# Designing a minibinder for an ESAT-6-like protein

Our target is an ESAT-6-like protein from a Ktedonobacteraceae bacterium.

Target sequence: MARIHIDTEIMRQLGRRFVEVSEYSHNQLISELQSMTSQIEGDWQGVSRQRYDELFQHWIQSAQSLLNWGQDIGRHLQTTAEQFDTADRS

Starting binder: SEDFAKEFKELLRLYKEIVKRSSSDSESIELVEELVDAAERVIEAMDEFREFLKSSLSGPSSEESREEILERQLELLEDGQEPSEAYQAVLASQ

Folding the sequences together gives this model.
């Protein structure tokens, strides 16, 4: 069986980047959509506004899921890199 | 934004490649592929909603139009999925 060789520093860099992108982008994306939501306020009222508000809440939940997944993936990559480094020492 | 979507999708692609190269466990690979697929669907649904809103701010909507589009976008976001519970359980147990 051929062994697969992975550069653990690349794994760690990717893991850090996942966490960074997830945290930074979460607040930026929400702020962007909140600003655009303010711009429709005068034109969108009644049922259409209620529907939009529901969509916006689903959008917020989706952004939170991406943040959580990015943090989880980042941790998984770091843990996997440590496992490879420990195996190399043995 | 477009920059976020492109960057996060590229990170997901690299993550999937690393897991395929570093694991011989097909169940773990499948769980990672499920998570990546769910994340990509969410990113695409969020991008479509963002583009719908930009379009609505940039010009007139047809009469048909606002209610149907909102209902379509709600459907896409609901299909954009919760995270894979099995994969999250595996990650949480580490």
């Amino acid at each position: 069986m051929a062994r697969i060789h992975i550069d653990t520093e690349i794994m760690r860099q990717l893991g850090r980047r996942f966490v960074e992108v997830s945290e930074y982008s979460h607040n930026q994306l929400i702020s962007e959509l909140q600003s655009m939501t303010s711009q429709i306020e005068g034109d969108w009222q009644g049922v259409s506004r209620q529907r939009y508000d529901e969509l916006f809440q689903h959008w917020i939940q989706s952004a939170q899921s991406l943040l959580n997944w990015g943090q989880d993936i980042g941790r998984h990559l770091q843990t996997t890199a440590e496992q490879f480094d420990t195996a190399d020492r043995s | 934004s477009e920059d976020f979507a492109k960057e996060f999708k590229e990170l997901l692609r690299l993550y999937k490649e690393i897991v395929k190269r570093s694991s011989s466990d097909s169940e773990s690979i499948e769980l990672v592929e499920e998570l990546v697929d769910a994340a990509e669907r969410v990113i695409e649904a969020m991008d479509e909603f963002r583009e719908f809103l930009k379009s609505s701010l940039s010009g007139p909507s047809s009469e048909e139009s606002r209610e149907e589009i909102l209902e379509r976008q709600l459907e896409l976001l609901e299909d954009g999925q919760e995270p894979s519970e099995a994969y999250q359980a595996v990650l949480a147990s580490q």

Nobody has measured binding here; every structure and outcome is a computed prediction.

## Helix 1 and its neighbours

Trial 1 is S22L, in the binder's first helix, where serine touches the target's Phe84. Assuming the binder acquires this edit, the complex is predicted to be about as stable as before. Leucine keeps Phe84 and reaches the target's Ile6, apparently for little gain. The starting design remains our incumbent, the best so far.

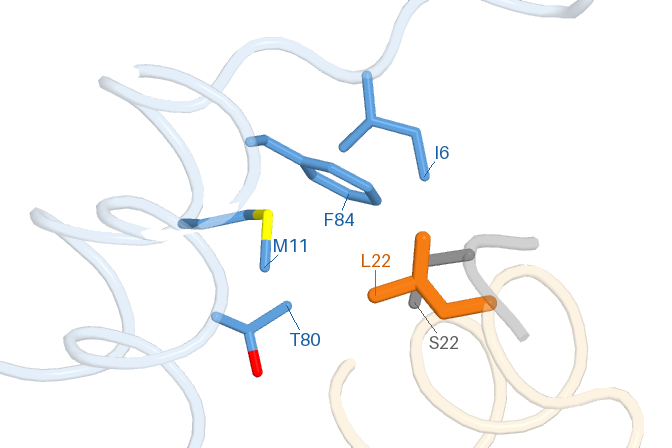
S22L beside Ile6 and Phe84, with the old side chain gray, the new one orange and target residues blue. Only one of the repeated predictions is pictured each time, with dashes for its possible hydrogen bonds; the text counts only contacts that most of the models share.

Trial 2 is L14Q+L35A. The binder's Leu14 meets the target's Leu14, while Leu35, in helix 2, lies against the target's Trp69 and Ile73. Seemingly, this variant's predicted affinity is higher than the incumbent's. Glutamine keeps its partner, alanine keeps only Trp69, and the binder's Tyr87 and Val90 gain contacts. Perhaps a smaller side chain lets helix 3 settle closer, though we cannot separate the edits. We carry both forward.

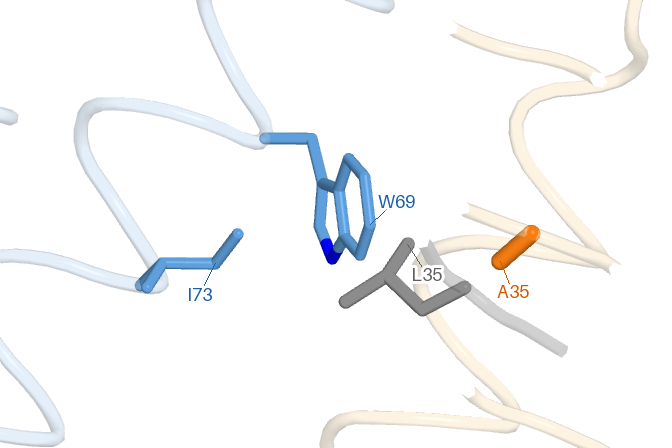
L35A with the target's Trp69 and Ile73.

Trial 3 is F8Y+Q14R+V90I. The binder's Phe8 sits against the target's Phe18, Leu66 and Gly70, Gln14 against Leu14, and Val90 against Trp69. Predicted binding worsens. Arginine and isoleucine keep their partners, while tyrosine loses Gly70 and hydrogen-bonds to the target's Ser22 and Leu66 backbone. Those bonds may not repay the cost of burying a hydroxyl.

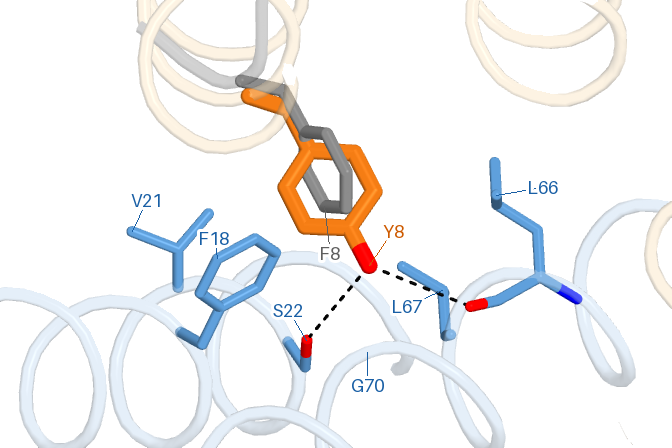
F8Y among the target's Phe18, Ser22, Leu66 and Gly70.

## Helix 3 and the loop before it

Trial 4 is S61P+L76I+P83F, one edit in the loop and two in helix 3. None of the old residues has a steady hold on the target in the incumbent. With these edits, the complex is expected to be more stable. Proline now meets the target's Trp44, isoleucine meets Trp59, and phenylalanine spreads across Ser65, Leu66 and Trp69. Covering these aromatic rings with nonpolar side chains is a plausible shared reason. This becomes the incumbent.

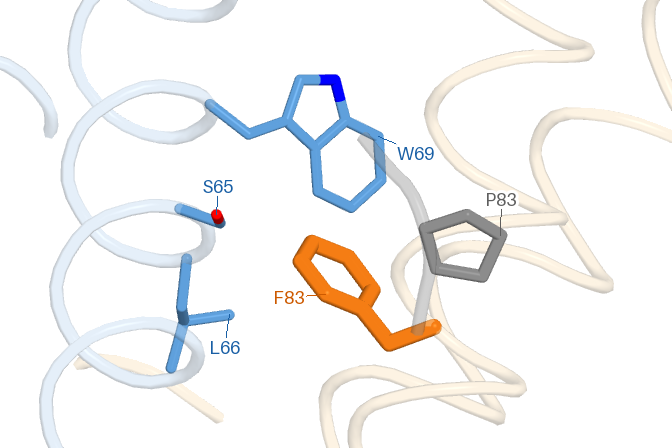
P83F by the target's Ser65, Leu66 and Trp69, with the old binder laid onto the new pose.

Trial 5 is G59L+R66V. The binder's loop residue Gly59 grazes the target's Gln39 and Ile40, and Arg66, in helix 3, rests on Trp44. The variant's computed affinity comes out lower than the incumbent's. Leucine finds no lasting partner, though valine touches the target's Trp44, Gln45 and Val47. The loop may need glycine's flexibility, or the tryptophan may prefer arginine's long, charged side chain.

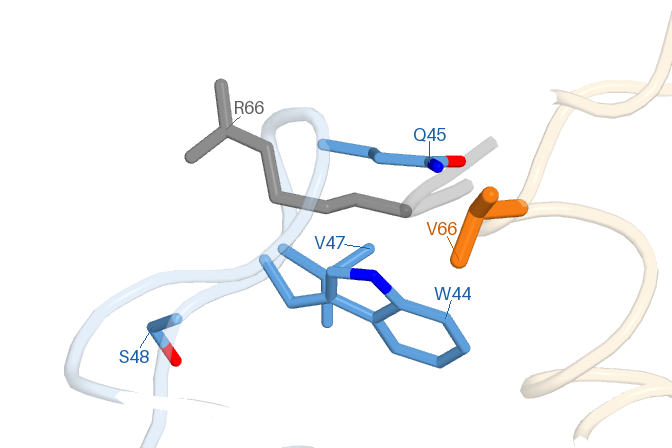
R66V near the target's Trp44, Gln45 and Val47.

Trial 6 is F49Q+I76M+F83L. The binder's Phe49, in helix 2, and Ile76 both touch the target's Trp59, while Phe83 covers Ser65, Leu66 and Trp69. Modelled binding holds. Glutamine hydrogen-bonds to the target's Tyr52 and touches Phe56 and Trp59, methionine keeps Trp59, and leucine gives up only Ser65. Both tryptophans stay covered, which may be enough. We keep the incumbent.

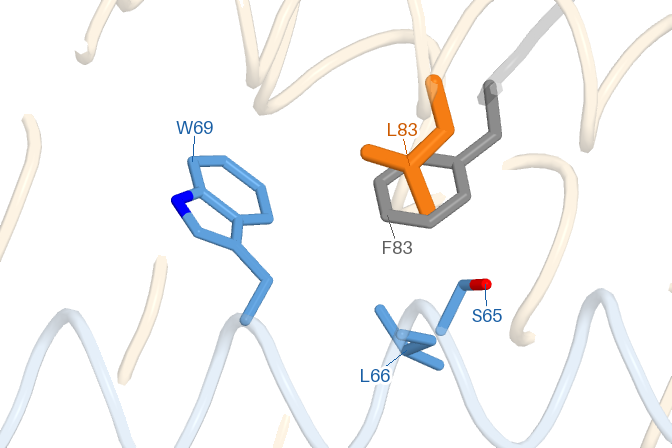
F83L with the target's Ser65, Leu66 and Trp69.

Trial 7 is P61L+Q73E+Y87F. The binder's Pro61 touches the target's Trp44, and Gln73 lies along Tyr52 and Leu55, hydrogen-bonding to the Tyr52 backbone. Tyr87, in helix 3, touches the target's Trp69 and hydrogen-bonds to Asp72. Give the binder these edits, and we predict a less stable complex. Leucine adds the target's Ile40, phenylalanine loses the Asp72 bond, and glutamate's backbone bond is with Phe56 instead. A charge among nonpolar neighbours could be costly, but that is only one candidate.

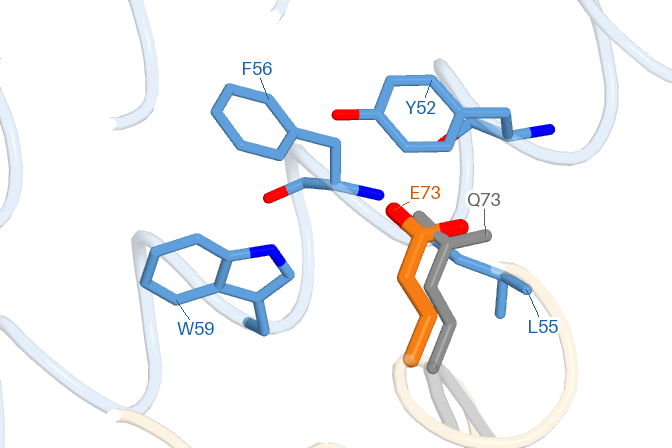
Q73E beside the target's Tyr52, Leu55 and Phe56.

## Across the helical faces

Trial 8 is M46I, in helix 2, where methionine touches the target's Trp59 and Ala63. Predicted affinity seems much the same as the incumbent's. Isoleucine keeps both partners, suggesting that either nonpolar shape serves. The incumbent stays.

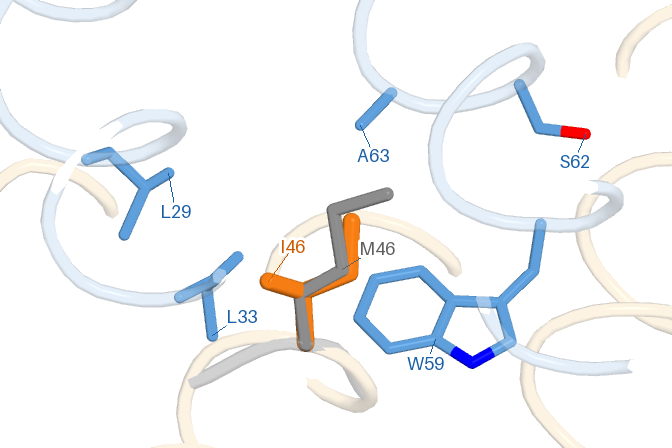
M46I with the target's Trp59 and Ala63.

Trial 9 is L11F+V36L+L53F. The binder's Leu11, in helix 1, nestles among the target's Leu14, Arg17, Phe18 and Val21. In helix 2, Val36 touches the target's Trp69, and Leu53 touches Met36. Computed binding worsens sharply. The larger residues find no new partners, and the binder's Glu7 loses its salt bridge to the target's Arg17. The likely trouble is crowding at sites already filled.

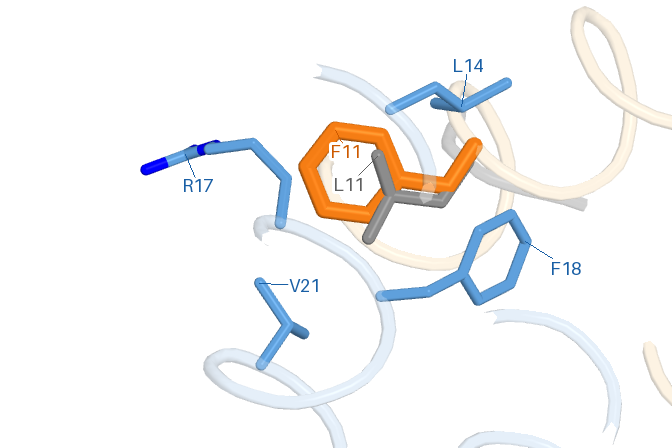
L11F among the target's Leu14, Arg17, Phe18 and Val21.

Trial 10 is V32L+R66I+L70N. The binder's Val32, in helix 2, brushes the target's Trp69, while in helix 3 Arg66 rests on Trp44 and Leu70 on Arg51 and Tyr52. With these edits, the modelled complex is less stable. Leucine engages Trp69 and isoleucine keeps Trp44, but asparagine only skims the target's Arg51 and Leu55. Losing nonpolar cover on Tyr52 may hurt, as may removing the arginine again.

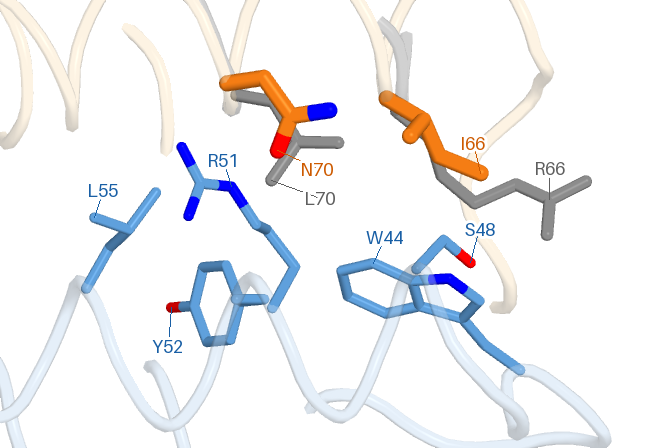
L70N and R66I near the target's Trp44, Arg51, Tyr52 and Leu55.

Trial 11 is I18W+L70M+F83V. The binder's Ile18, in helix 1, touches the target's Leu77, Leu70 meets Arg51 and Tyr52, and Phe83 covers Ser65, Leu66 and Trp69. This variant's expected affinity is far below the incumbent's. Tryptophan adds the target's Met11 and methionine adds Leu55, but valine loses its grip altogether. It may be too short for a patch that leucine could still reach, though the bulky tryptophan could also contribute.

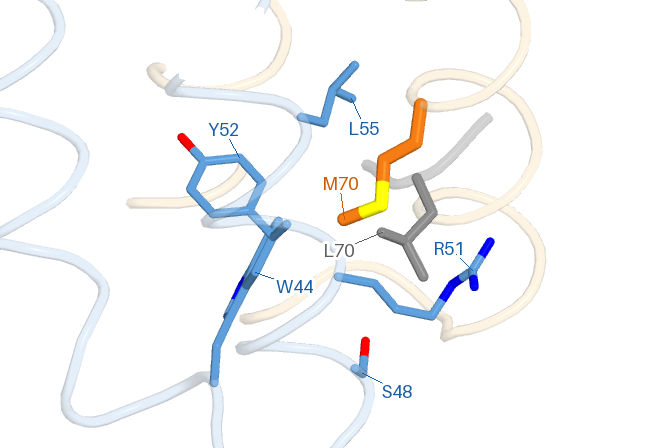
L70M beside the target's Arg51, Tyr52 and Leu55.

Trial 12 is L77V, in helix 3, where leucine leans on the target's His58. Binding is predicted to hold. Valine reaches the same histidine, so extra length seems unimportant here. We stay with leucine.

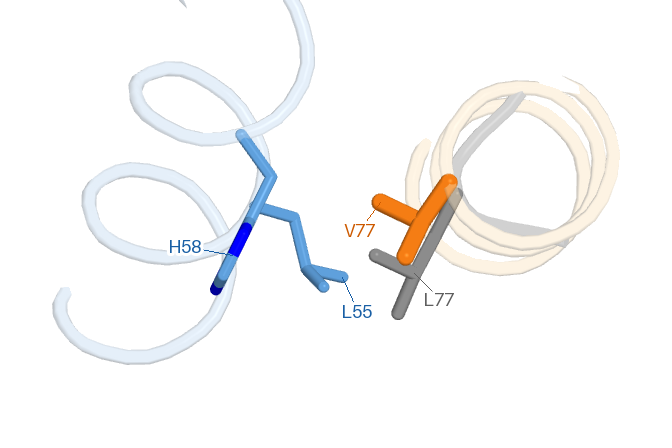
L77V with the target's Leu55 and His58.

Trial 13 is F4A+A39L+R50A. The binder's Phe4, in helix 1, lies against the target's Val21, Ser25, Leu29 and Leu67. In helix 2, Ala39 touches the target's Trp69, and Arg50 forms a salt bridge with Glu32 while touching Leu33 and Met36. Should the binder take these edits, the predicted complex is far less stable. Ala4 reaches only the target's Tyr24 and Ser25, Leu39 meets Leu66 rather than Trp69, and Ala50 retains just Leu33. The binder's Lys54 takes over the salt bridge, so lost nonpolar contact may be the greater cost.

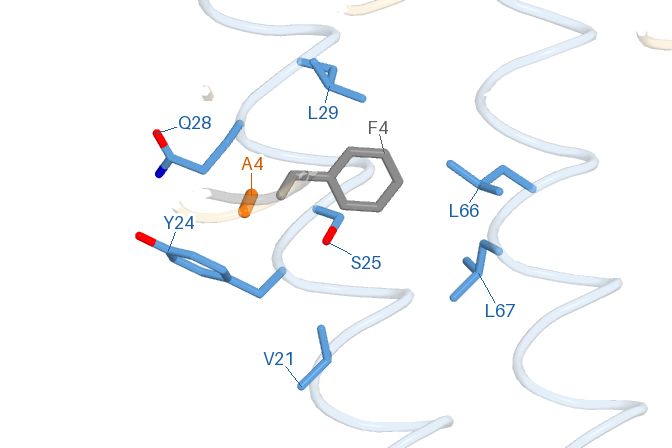
F4A near the target's Val21, Tyr24, Ser25, Leu29 and Leu67.

## Around the target's His58, Trp69 and Phe18

Trial 14 is Y87K. The binder's tyrosine touches the target's Trp69 and hydrogen-bonds to Asp72. Seemingly, the variant's computed affinity is higher than the incumbent's. Lysine stays against Trp69 and hydrogen-bonds to the target's Ser65 instead, while the binder's Gln94 meets His76. A flexible chain with a charged tip may suit this partly polar surface better than a ring. We carry it forward.

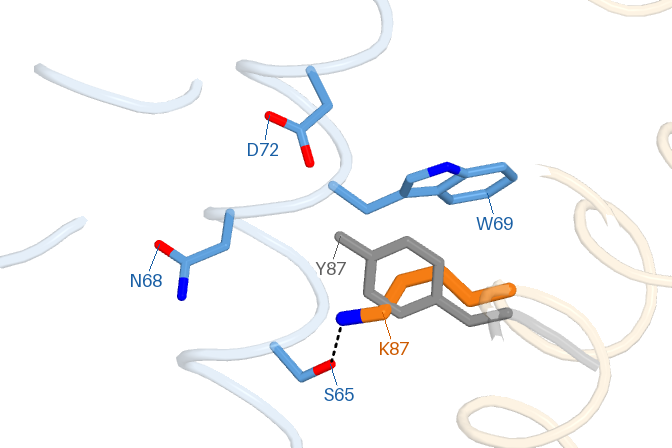
Y87K with the target's Ser65, Trp69 and Asp72.

Trial 15 brings L77V to the new incumbent, whose leucine still touches the target's His58. Modelled binding holds. Valine again preserves that contact, which suggests a tolerant site, and the incumbent is unchanged.

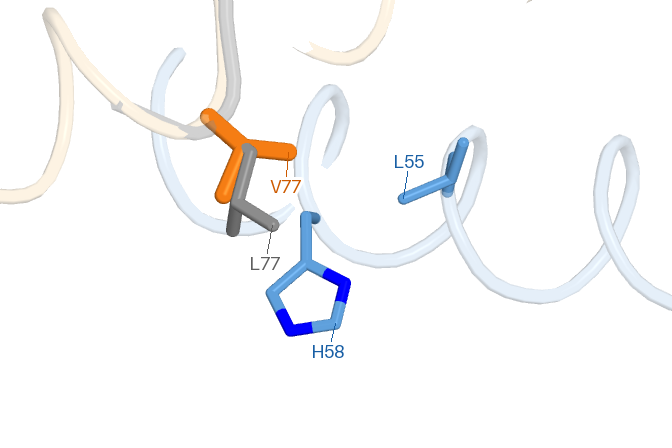
L77V beside the target's Leu55 and His58.

Trial 16 is Y15A, in helix 1, where tyrosine spans the target's Phe18, Ile73 and Leu77. Assuming the binder acquires this edit, we expect a far less stable complex. Alanine retains only Phe18. This edit stands alone, so we can reasonably infer that the ring fills an important hydrophobic space.

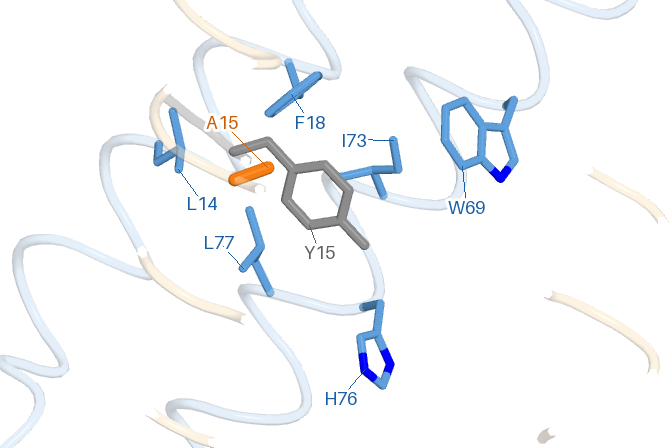
Y15A among the target's Phe18, Ile73 and Leu77.

## What this target wants

Our best design comes from trial 14. It carries L14Q+L35A+S61P+L76I+P83F+Y87K and is predicted to bind far better than the start.

Final binder: SEDFAKEFKELLRQYKEIVKRSSSDSESIELVEEAVDAAERVIEAMDEFREFLKSSLSGPPSEESREEILERQLEILEDGQEFSEAKQAVLASQ

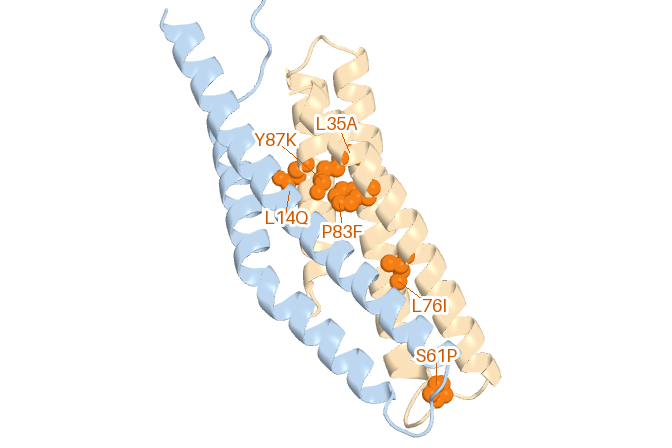
The final complex, with the target pale blue, the binder pale orange and side chains that differ from the start as orange spheres.

So what do the predictions favor? On binder helix 1, they favor a large ring at position 15, as in Tyr15. With less certainty, because these edits came in groups, they favor keeping Phe4, Phe8 and Leu11 against the target's nonpolar face.

They also favor covering the target's tryptophans: Pro61 and Arg66 at Trp44, nonpolar side chains at binder positions 46 and 76 for Trp59, and phenylalanine or perhaps leucine at 83 for Trp69, with a small Ala35 nearby. Leu70 appears to suit the target's Tyr52. Among polar contacts, Lys87 has the clearest support, and the best design retains the salt bridges from its Glu7 and Arg50 to the target's Arg17 and Glu32.

Binder positions 22, 46 and 77 tolerate the nonpolar swaps we tried. The predictions argue against shrinking Tyr15 and, more tentatively, against shrinking Phe4, cutting position 83 down to valine, or forcing bulk into sites already filled.